The target is a Roadblock/LAMTOR2 domain-containing protein from Nitrososphaerota, possibly a single domain of the full protein.

Target sequence: MADIQTPSPELQSLLEEVIRVSRGSVEVAIVSKPDGTPVAQVNASSVGAEYLGAAISAISGVVSSILEVMHIGDYRRIVVELDGKRYLFIFQYRGDVVALITKLNPNLGFVNLLLDLYFKEEETIEEL

The starting design is a 64-residue minibinder with this sequence: MTKEEREKLVEEQRKDFDDLLEALKKLVRSFDGILSDEEVEKIIKKAADINEGGFKRFLDAIDN

This is the structural model for those sequences.
């Protein structure tokens, strides 16, 4: 059988590094294709990853589509404050959808810094 | 996993996926007046397709 939805070792390693460097600030991480198929995850069960992958890709797709129709660009980050002051971050990386779930009361400046450092998408300047 | 445990898990997940889709439909429909009926339908269909794919992958995951 052909492996149509191959897990991504590169993305898996990226998520594991973010979790580790966050020193507990990021508890769950997942990357999902636009169709909702998970391709990397940390601390989401295999069953939980199927729901979470579908959820974040559906949310991303809906928000992007609405914004496109409105001609106001695309979102950069979706941030949801959860009960107990945990946060769900959703953003796009290389055409995929990424989500992070934080611990209680995280330092949001630190989390945003991690996102800026590890999920920088376009270096459009090619070295000559 | 027992048959009863599986049936409960499947029922719970079906509800979670259905609730997600219904919430997204409400969100998209809240833009009525900005979005045309055709645009609303296309966006909802996209969300529904993702949702259905996720539920099918969930079923496959618990059966394998």
């Amino acid at each position: 059988m052909a492996d149509i939805q191959t897990p991504s070792p590169e993305l898996q390693s990226l998520l594991e590094e973010v979790i580790r460097v966050s020193r507990g600030s990021v508890e769950v991480a997942i990357v999902s294709k636009p169709d909702g198929t998970p391709v990397a995850q940390v601390n989401a069960s295999s069953v939980g990853a199927e729901y979470l992958g579908a959820a974040i890709s559906a949310i991303s797709g809906v928000v992007s589509s609405i914004l496109e129709v409105m001609h106001i660009g695309d979102y950069r980050r979706i941030v949801v404050e959860l009960d107990g002051k945990r946060y769900l971050f959703i953003f796009q990386y290389r055409g995929d959808v990424v989500a992070l779930i934080t611990k209680l009361n995280p330092n949001l400046g630190f989390v945003n810094l991690l996102l800026d450092l590890y999920f920088k998408e376009e270096e459009t300047i090619e070295e000559l | 996993m027992t048959k009863e445990e599986r049936e409960k898990l499947v029922e719970e997940q079906r509800k979670d996926f259905d609730d997600l889709l219904e919430a997204l439909k409400k969100l998209v429909r809240s833009f009525d007046g900005i979005l045309s009926d055709e645009e609303v339908e296309k966006i909802i269909k996209k969300a529904a397709d993702i949702n259905e794919g996720g539920f099918k992958r969930f079923l496959d995951a618990i059966d394998n």

The site is a largely hydrophobic helical surface running from target S46 to M70, bordered by a loop from P34 to P38. The binder faces it with two helices joined by a loop. Each mutant carries one or two swaps in the binder and is compared with the template, the best design so far. However believable they seem, all the structures and binding effects here are computed, not measured.

## E39N and I50T

Q: Is the E39N/I50T mutant predicted to bind less well than the template?

A: Yes, less well. Both swaps lie in helix 2. N39 keeps the glutamate's contact with target V69. T50 still meets target A54, S57 and A58 but loses D35, and binder L24 slips off target V62. The smaller, more polar threonine may cover this patch poorly, though either swap could be responsible.

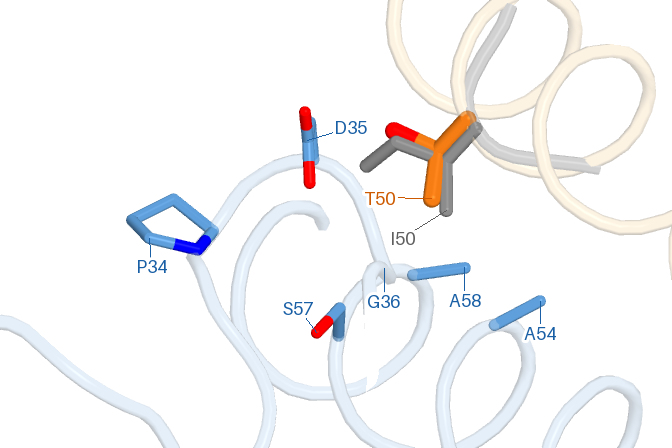
I50T is shown by target D35, A54, S57 and A58, with the old side chain gray, the new one orange and target residues blue. Here and below, any dashes link polar atoms that lie close in one sampled model; the discussion ignores those that don't recur across predictions.

## I43N

Q: Does I43N count as enhancing, reducing or neutral for predicted affinity?

A: Strongly reducing. In helix 2, I43 rests against target V62 and S65. Asparagine trades that packing for a hydrogen bond to S65, and binder L24 also loses V62. The polar bond seems a poor exchange for burying the valine.

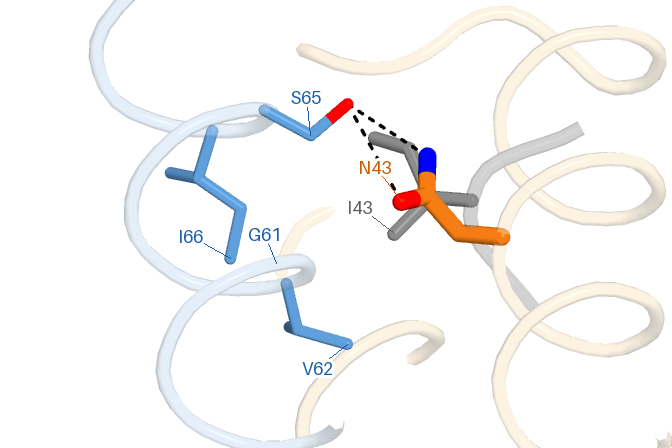
I43N is shown with target G61, V62, S65 and I66.

## F58W

Q: If the F58W mutant were built, would it be expected to outbind the template?

A: Probably not; it would fall short. F58, in helix 2, lies against target V47. Tryptophan keeps that contact and adds target E50, but binder R57 loses its hydrogen bond to the target D35 backbone. The larger ring may crowd the arginine's surroundings.

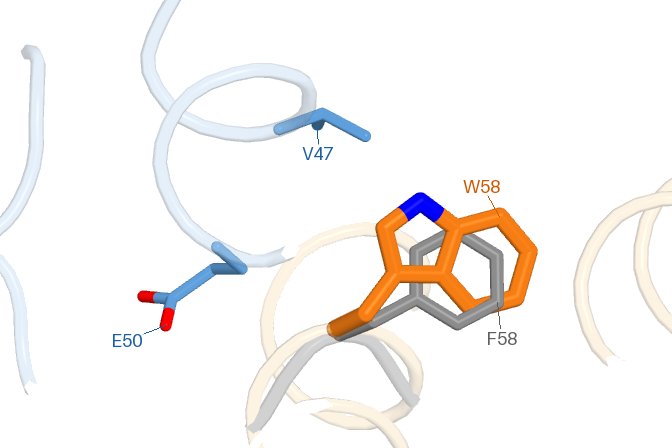
F58W is shown beside target V47 and E50.

## F31M

Q: Might the F31M mutant be expected to bind more poorly?

A: Yes, much poorer binding is expected. Near the end of helix 1, F31 covers target I66 and M70. Methionine holds only I66, while binder I34 picks up M70. A broad, rigid ring probably fills this hydrophobic spot better than a flexible chain.

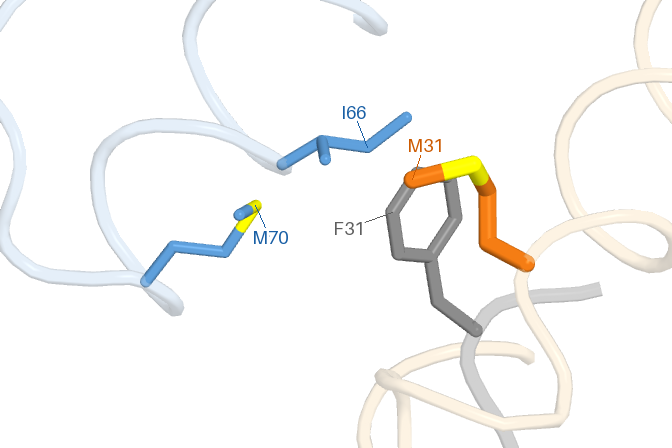
F31M is shown with target I66 and M70.

## F17T and K46Q

Q: How does the F17T/K46Q mutant's modelled binding compare with the template's?

A: It is weaker. F17 in helix 1 presses against target Y51, which threonine hardly reaches. In helix 2, Q46 only grazes target G61 and S65, as the lysine does. Binder Q13 gains contact with Y51, while binder V28 loses target V62. Removing the ring is the likelier cause, but the swaps are not separated.

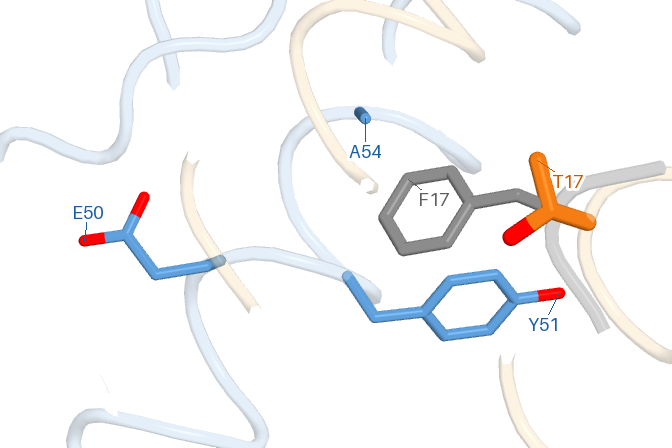
F17T is shown near target E50, Y51 and A54.

## Q13M

Q: Is Q13M predicted to disrupt association with the target?

A: No, it is predicted to promote it. Q13 in helix 1 only brushes target Y51, whereas methionine settles against it. A nonpolar side chain of similar length likely suits the aromatic ring better than an amide. Q13M joins the template.

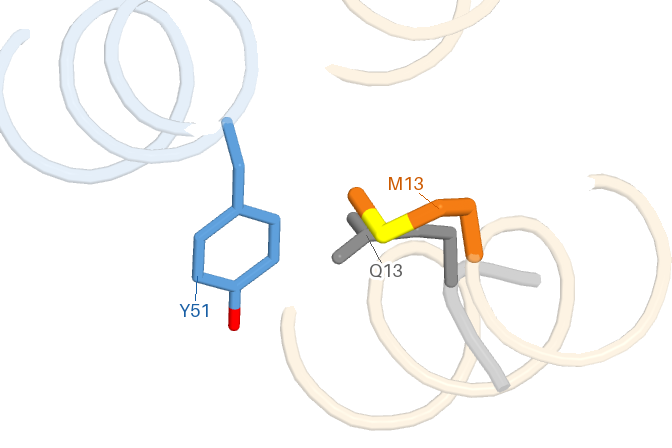
Q13M is shown next to target Y51.

## A47S

Q: Is the A47S mutant computed to bind less well than the template?

A: Yes, less well. Both alanine and serine at this helix 2 position make only glancing contact with target V62, and binder L27 actually gains contact with that valine. The contacts do not explain the loss; serine's polarity or lower helix preference may contribute.

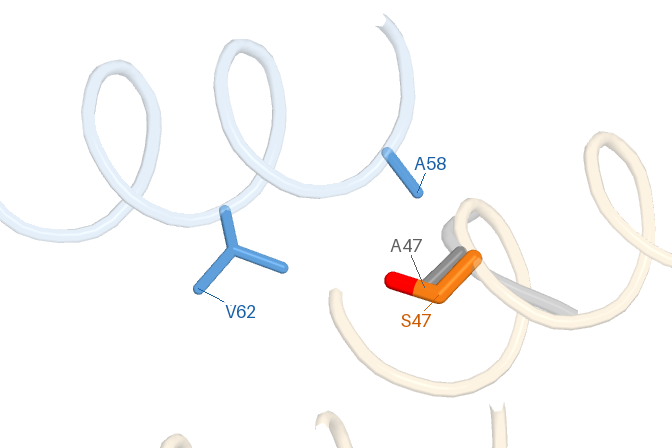
A47S is shown with target A58 and V62.

## I50L

Q: Does I50L raise predicted affinity, lower it or leave it unchanged?

A: It lowers it sharply. From helix 2, I50 spans target D35, A54, S57 and A58, but leucine keeps only D35 and A58. Elsewhere, binder V28 loses target V62 and binder R57 gains packing with target G36. Leucine and isoleucine are equally large, so shape appears to matter here.

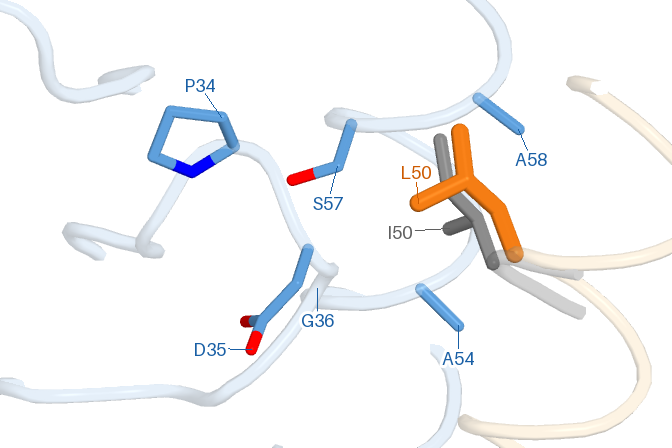
I50L is shown among target P34, D35, G36, A54, S57 and A58.

## L20E

Q: Would an L20E mutant be expected to beat the template at binding?

A: Probably not; it would fall far short. L20 in helix 1 nestles against target Y51 and A55. Glutamate keeps only A55 and brings a charge into nonpolar surroundings, where shedding its water is probably costly.

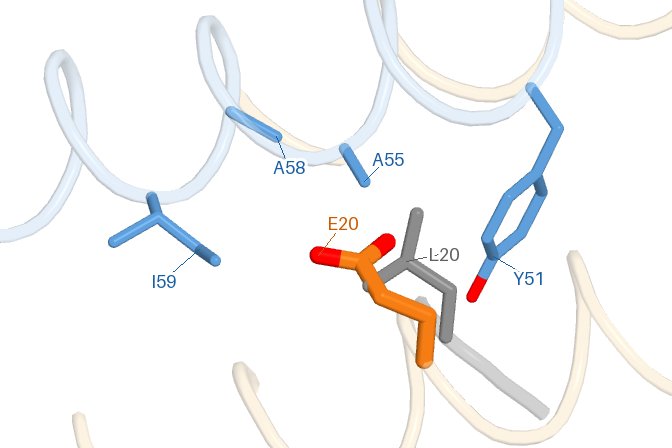
L20E is shown with target Y51, A55, A58 and I59.

## A47P

Q: Should poorer binding be expected from A47P?

A: Yes, poorer binding is predicted. Proline makes fuller contact with target V62 than alanine does, but binder R57 loses its bond to the target D35 backbone. Proline cannot donate a backbone hydrogen bond and may distort helix 2. Together with the serine result, this suggests that the position needs a good helix former.

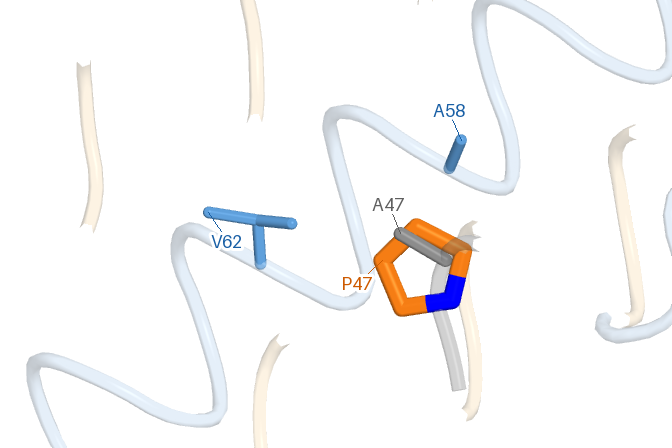
A47P is shown beside target A58 and V62.

## M13Y and R57K

Q: How does the M13Y/R57K mutant bind in the model, relative to the template?

A: Far more weakly, by prediction. In helix 1, Y13 keeps target Y51 and adds V47 and G48, and binder I62 also gains V47. In helix 2, K57 retains target T37 and forms a salt bridge with D35, but gives up arginine's backbone bonds to D35 and G36 and its salt bridge with E50. Losing that network may outweigh the gains, though the tyrosine could share the blame.

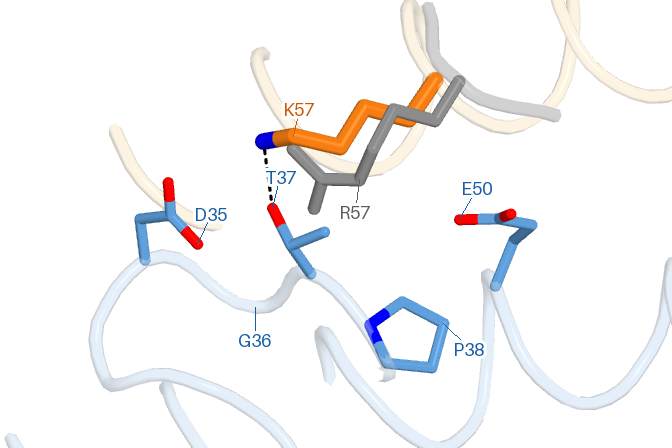
R57K is shown with target D35, G36, T37, P38 and E50.

## A61K

Q: Does A61K disrupt the modelled association with the target?

A: No, association is predicted to improve. A61, late in helix 2, has no lasting target contact. Lysine reaches target S46 and E50, packing against both, hydrogen bonding to the serine and forming a salt bridge with the glutamate. These gains apparently outweigh the loss of binder R57's bond to the target D35 backbone. A61K joins Q13M in the template.

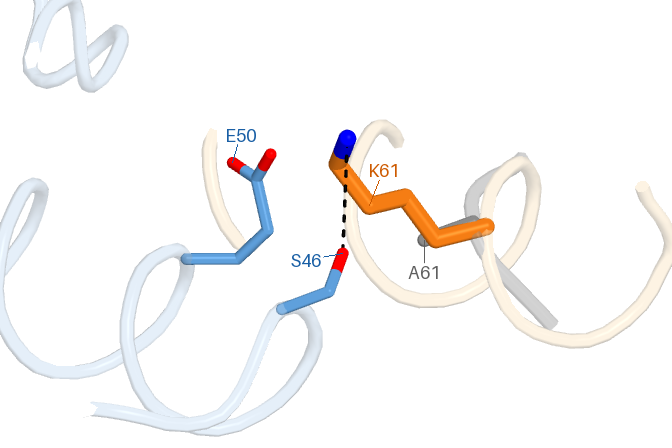
A61K is shown with target S46 and E50.

## R57N

Q: Is the R57N mutant expected to bind less well than the template?

A: Yes, far less well. Binder R57 hydrogen bonds to target T37 and the G36 backbone and forms a salt bridge with E50. Asparagine only skims T37 and E50. Short and uncharged, it seems unable to link the target's loop and helix.

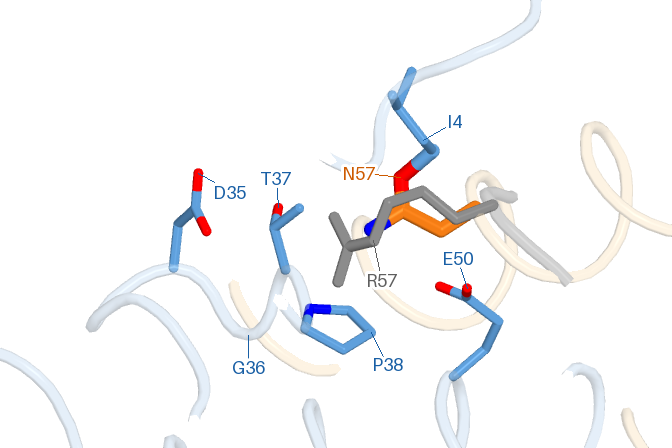
R57N is shown near target D35, G36, T37, P38 and E50.

## F17L

Q: Is F17L best classed as enhancing, reducing or neutral for computed affinity?

A: Reducing. Leucine still lies against target Y51. Binder L20, L24 and F31 gain target I59, V62 and M70, respectively, while binder V28 loses V62. These shifts offer no clear explanation, but an aromatic partner may suit Y51 better, which would also fit the F17T/K46Q result.

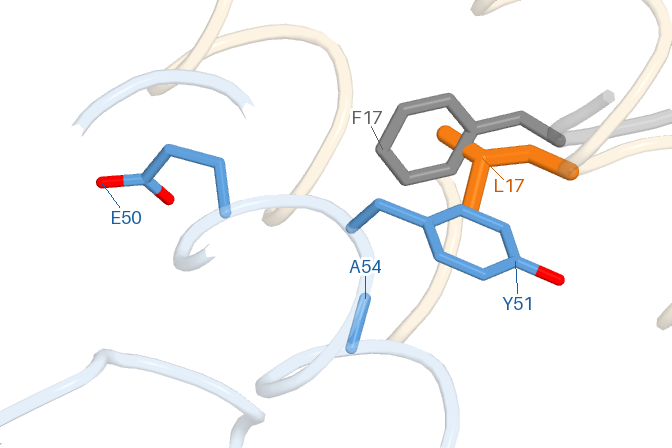
F17L is shown with target E50, Y51 and A54.

## R57S

Q: Assuming the R57S mutant were made, would it be predicted to outdo the template?

A: Probably not; it would trail far behind. Serine makes a hydrogen bond to target E50, but the salt bridge and the bonds to target G36 and T37 disappear. All three replacements suggest that this position depends on arginine's long reach and many-pronged charged tip.

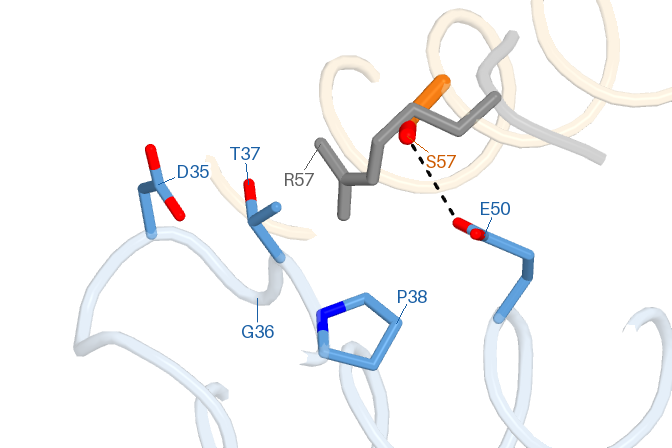
R57S is shown beside target D35, G36, T37, P38 and E50.

## D16E and L27F

Q: Might the D16E/L27F mutant be expected to bind more poorly?

A: No; it should bind better. Both swaps lie in helix 1. E16 rests against target Y51, as the aspartate does. L27 scarcely meets target V62, whereas phenylalanine covers both V62 and I66. Filling this hydrophobic space is the likelier source of the gain, though neither swap is tested alone. Both enter the template.

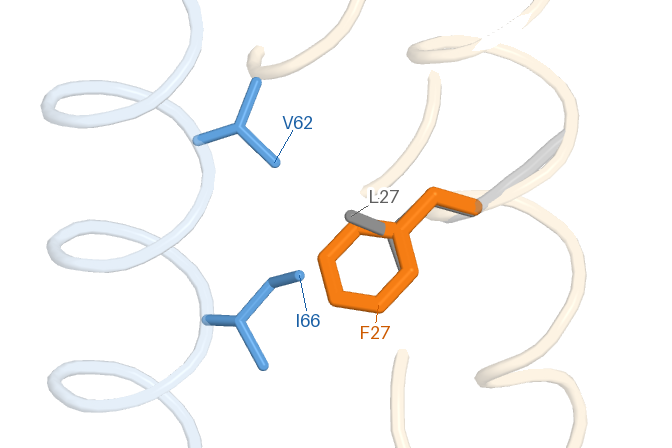
L27F is shown with target V62 and I66.

## D60Q

Q: How does predicted binding of the D60Q mutant compare with the template's?

A: It is about the same. D60 in helix 2 only brushes target A2, and glutamine makes no lasting contact. Such a marginal touch seems to contribute little, and the template keeps D60.

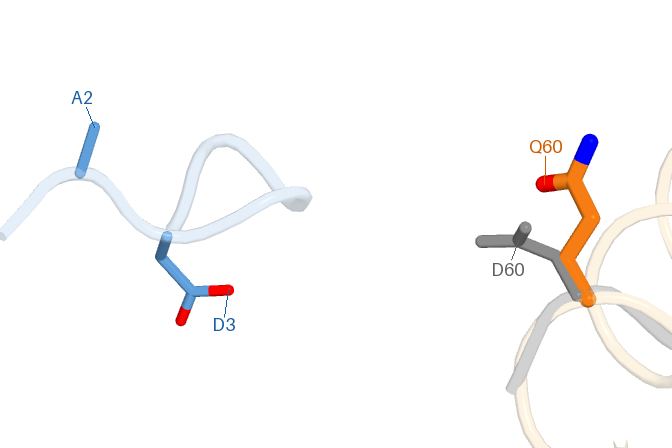
D60Q is shown near target A2 and D3.

## E7D

Q: Is E7D expected to disrupt association with the target?

A: No, predicted association is essentially unaffected. Neither side chain at this early helix 1 position holds any contact with the target, and the charge is unchanged. The template keeps E7.

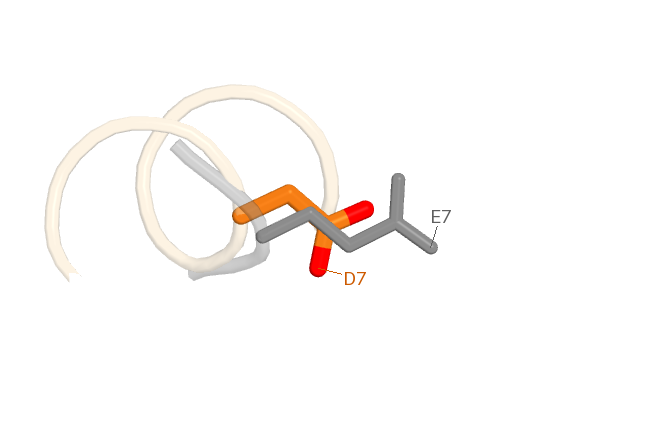
E7D is shown with no target residue close enough to draw.

## L20M and I43L

Q: Is the L20M/I43L mutant predicted to bind less well than the template?

A: Yes, much less well. In helix 1, M20 keeps target Y51 and A55 and adds A54. In helix 2, L43 keeps target S65 but loses V62. That loss echoes I43N and may be the cause, although an effect of the methionine cannot be excluded.

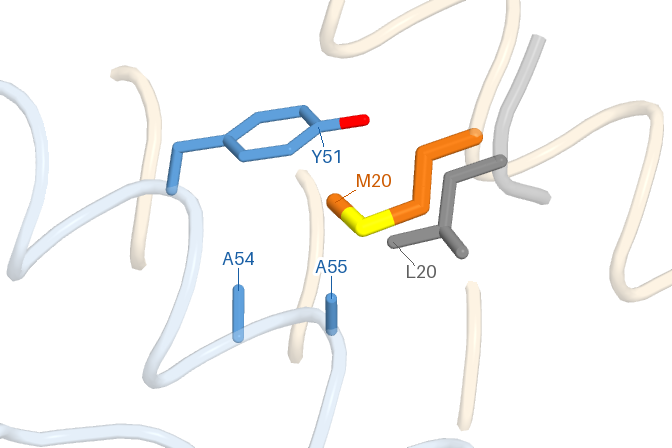
L20M is shown with target Y51, A54 and A55.

## What the target wants

The best design overall carries Q13M, D16E, L27F and A61K. It is predicted to bind far better than the starting design, and its interface is modelled with confidence.

Final sequence: MTKEEREKLVEEMRKEFDDLLEALKKFVRSFDGILSDEEVEKIIKKAADINEGGFKRFLDKIDN

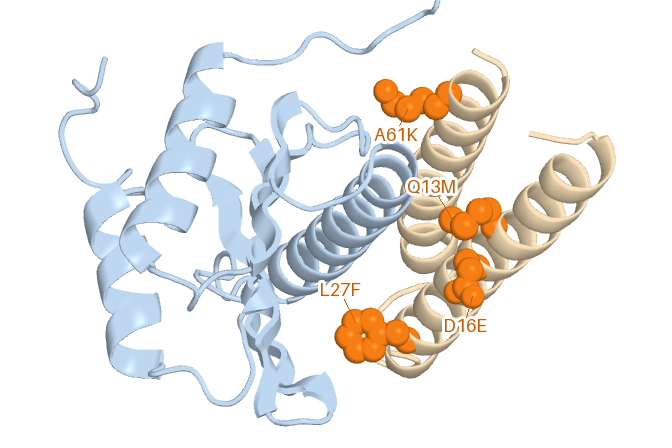
The final complex is shown with the target pale blue, the binder pale orange and the side chains that differ from the start as orange spheres.

The predictions favor close-fitting hydrophobic side chains along the target's helical surface. Around target Y51, they favor methionine at binder position 13, an aromatic ring at 17 and leucine at 20, with E16 alongside. Over target V62 and I66, they favor binder F31 and I43, and probably F27. Binder I50 supplies the preferred shape for the small target residues A54, S57 and A58, while binder F58 covers target V47.

At the polar edge, the predictions favor long, positively charged side chains. Binder R57 ties target G36 and T37 to E50, and binder K61 gives E50 a second salt bridge. Binder positions 7 and 60 tolerate the mild swaps tried.

The predictions argue against polar or charged residues at binder positions 20 and 43, serine or proline in place of binder A47, and any tested replacement for R57. Even conservative hydrophobic swaps, including F17L, F31M, I50L and F58W, weaken predicted binding. The modelled gains come with adding suitable contacts at underused positions while leaving the established anchors in place.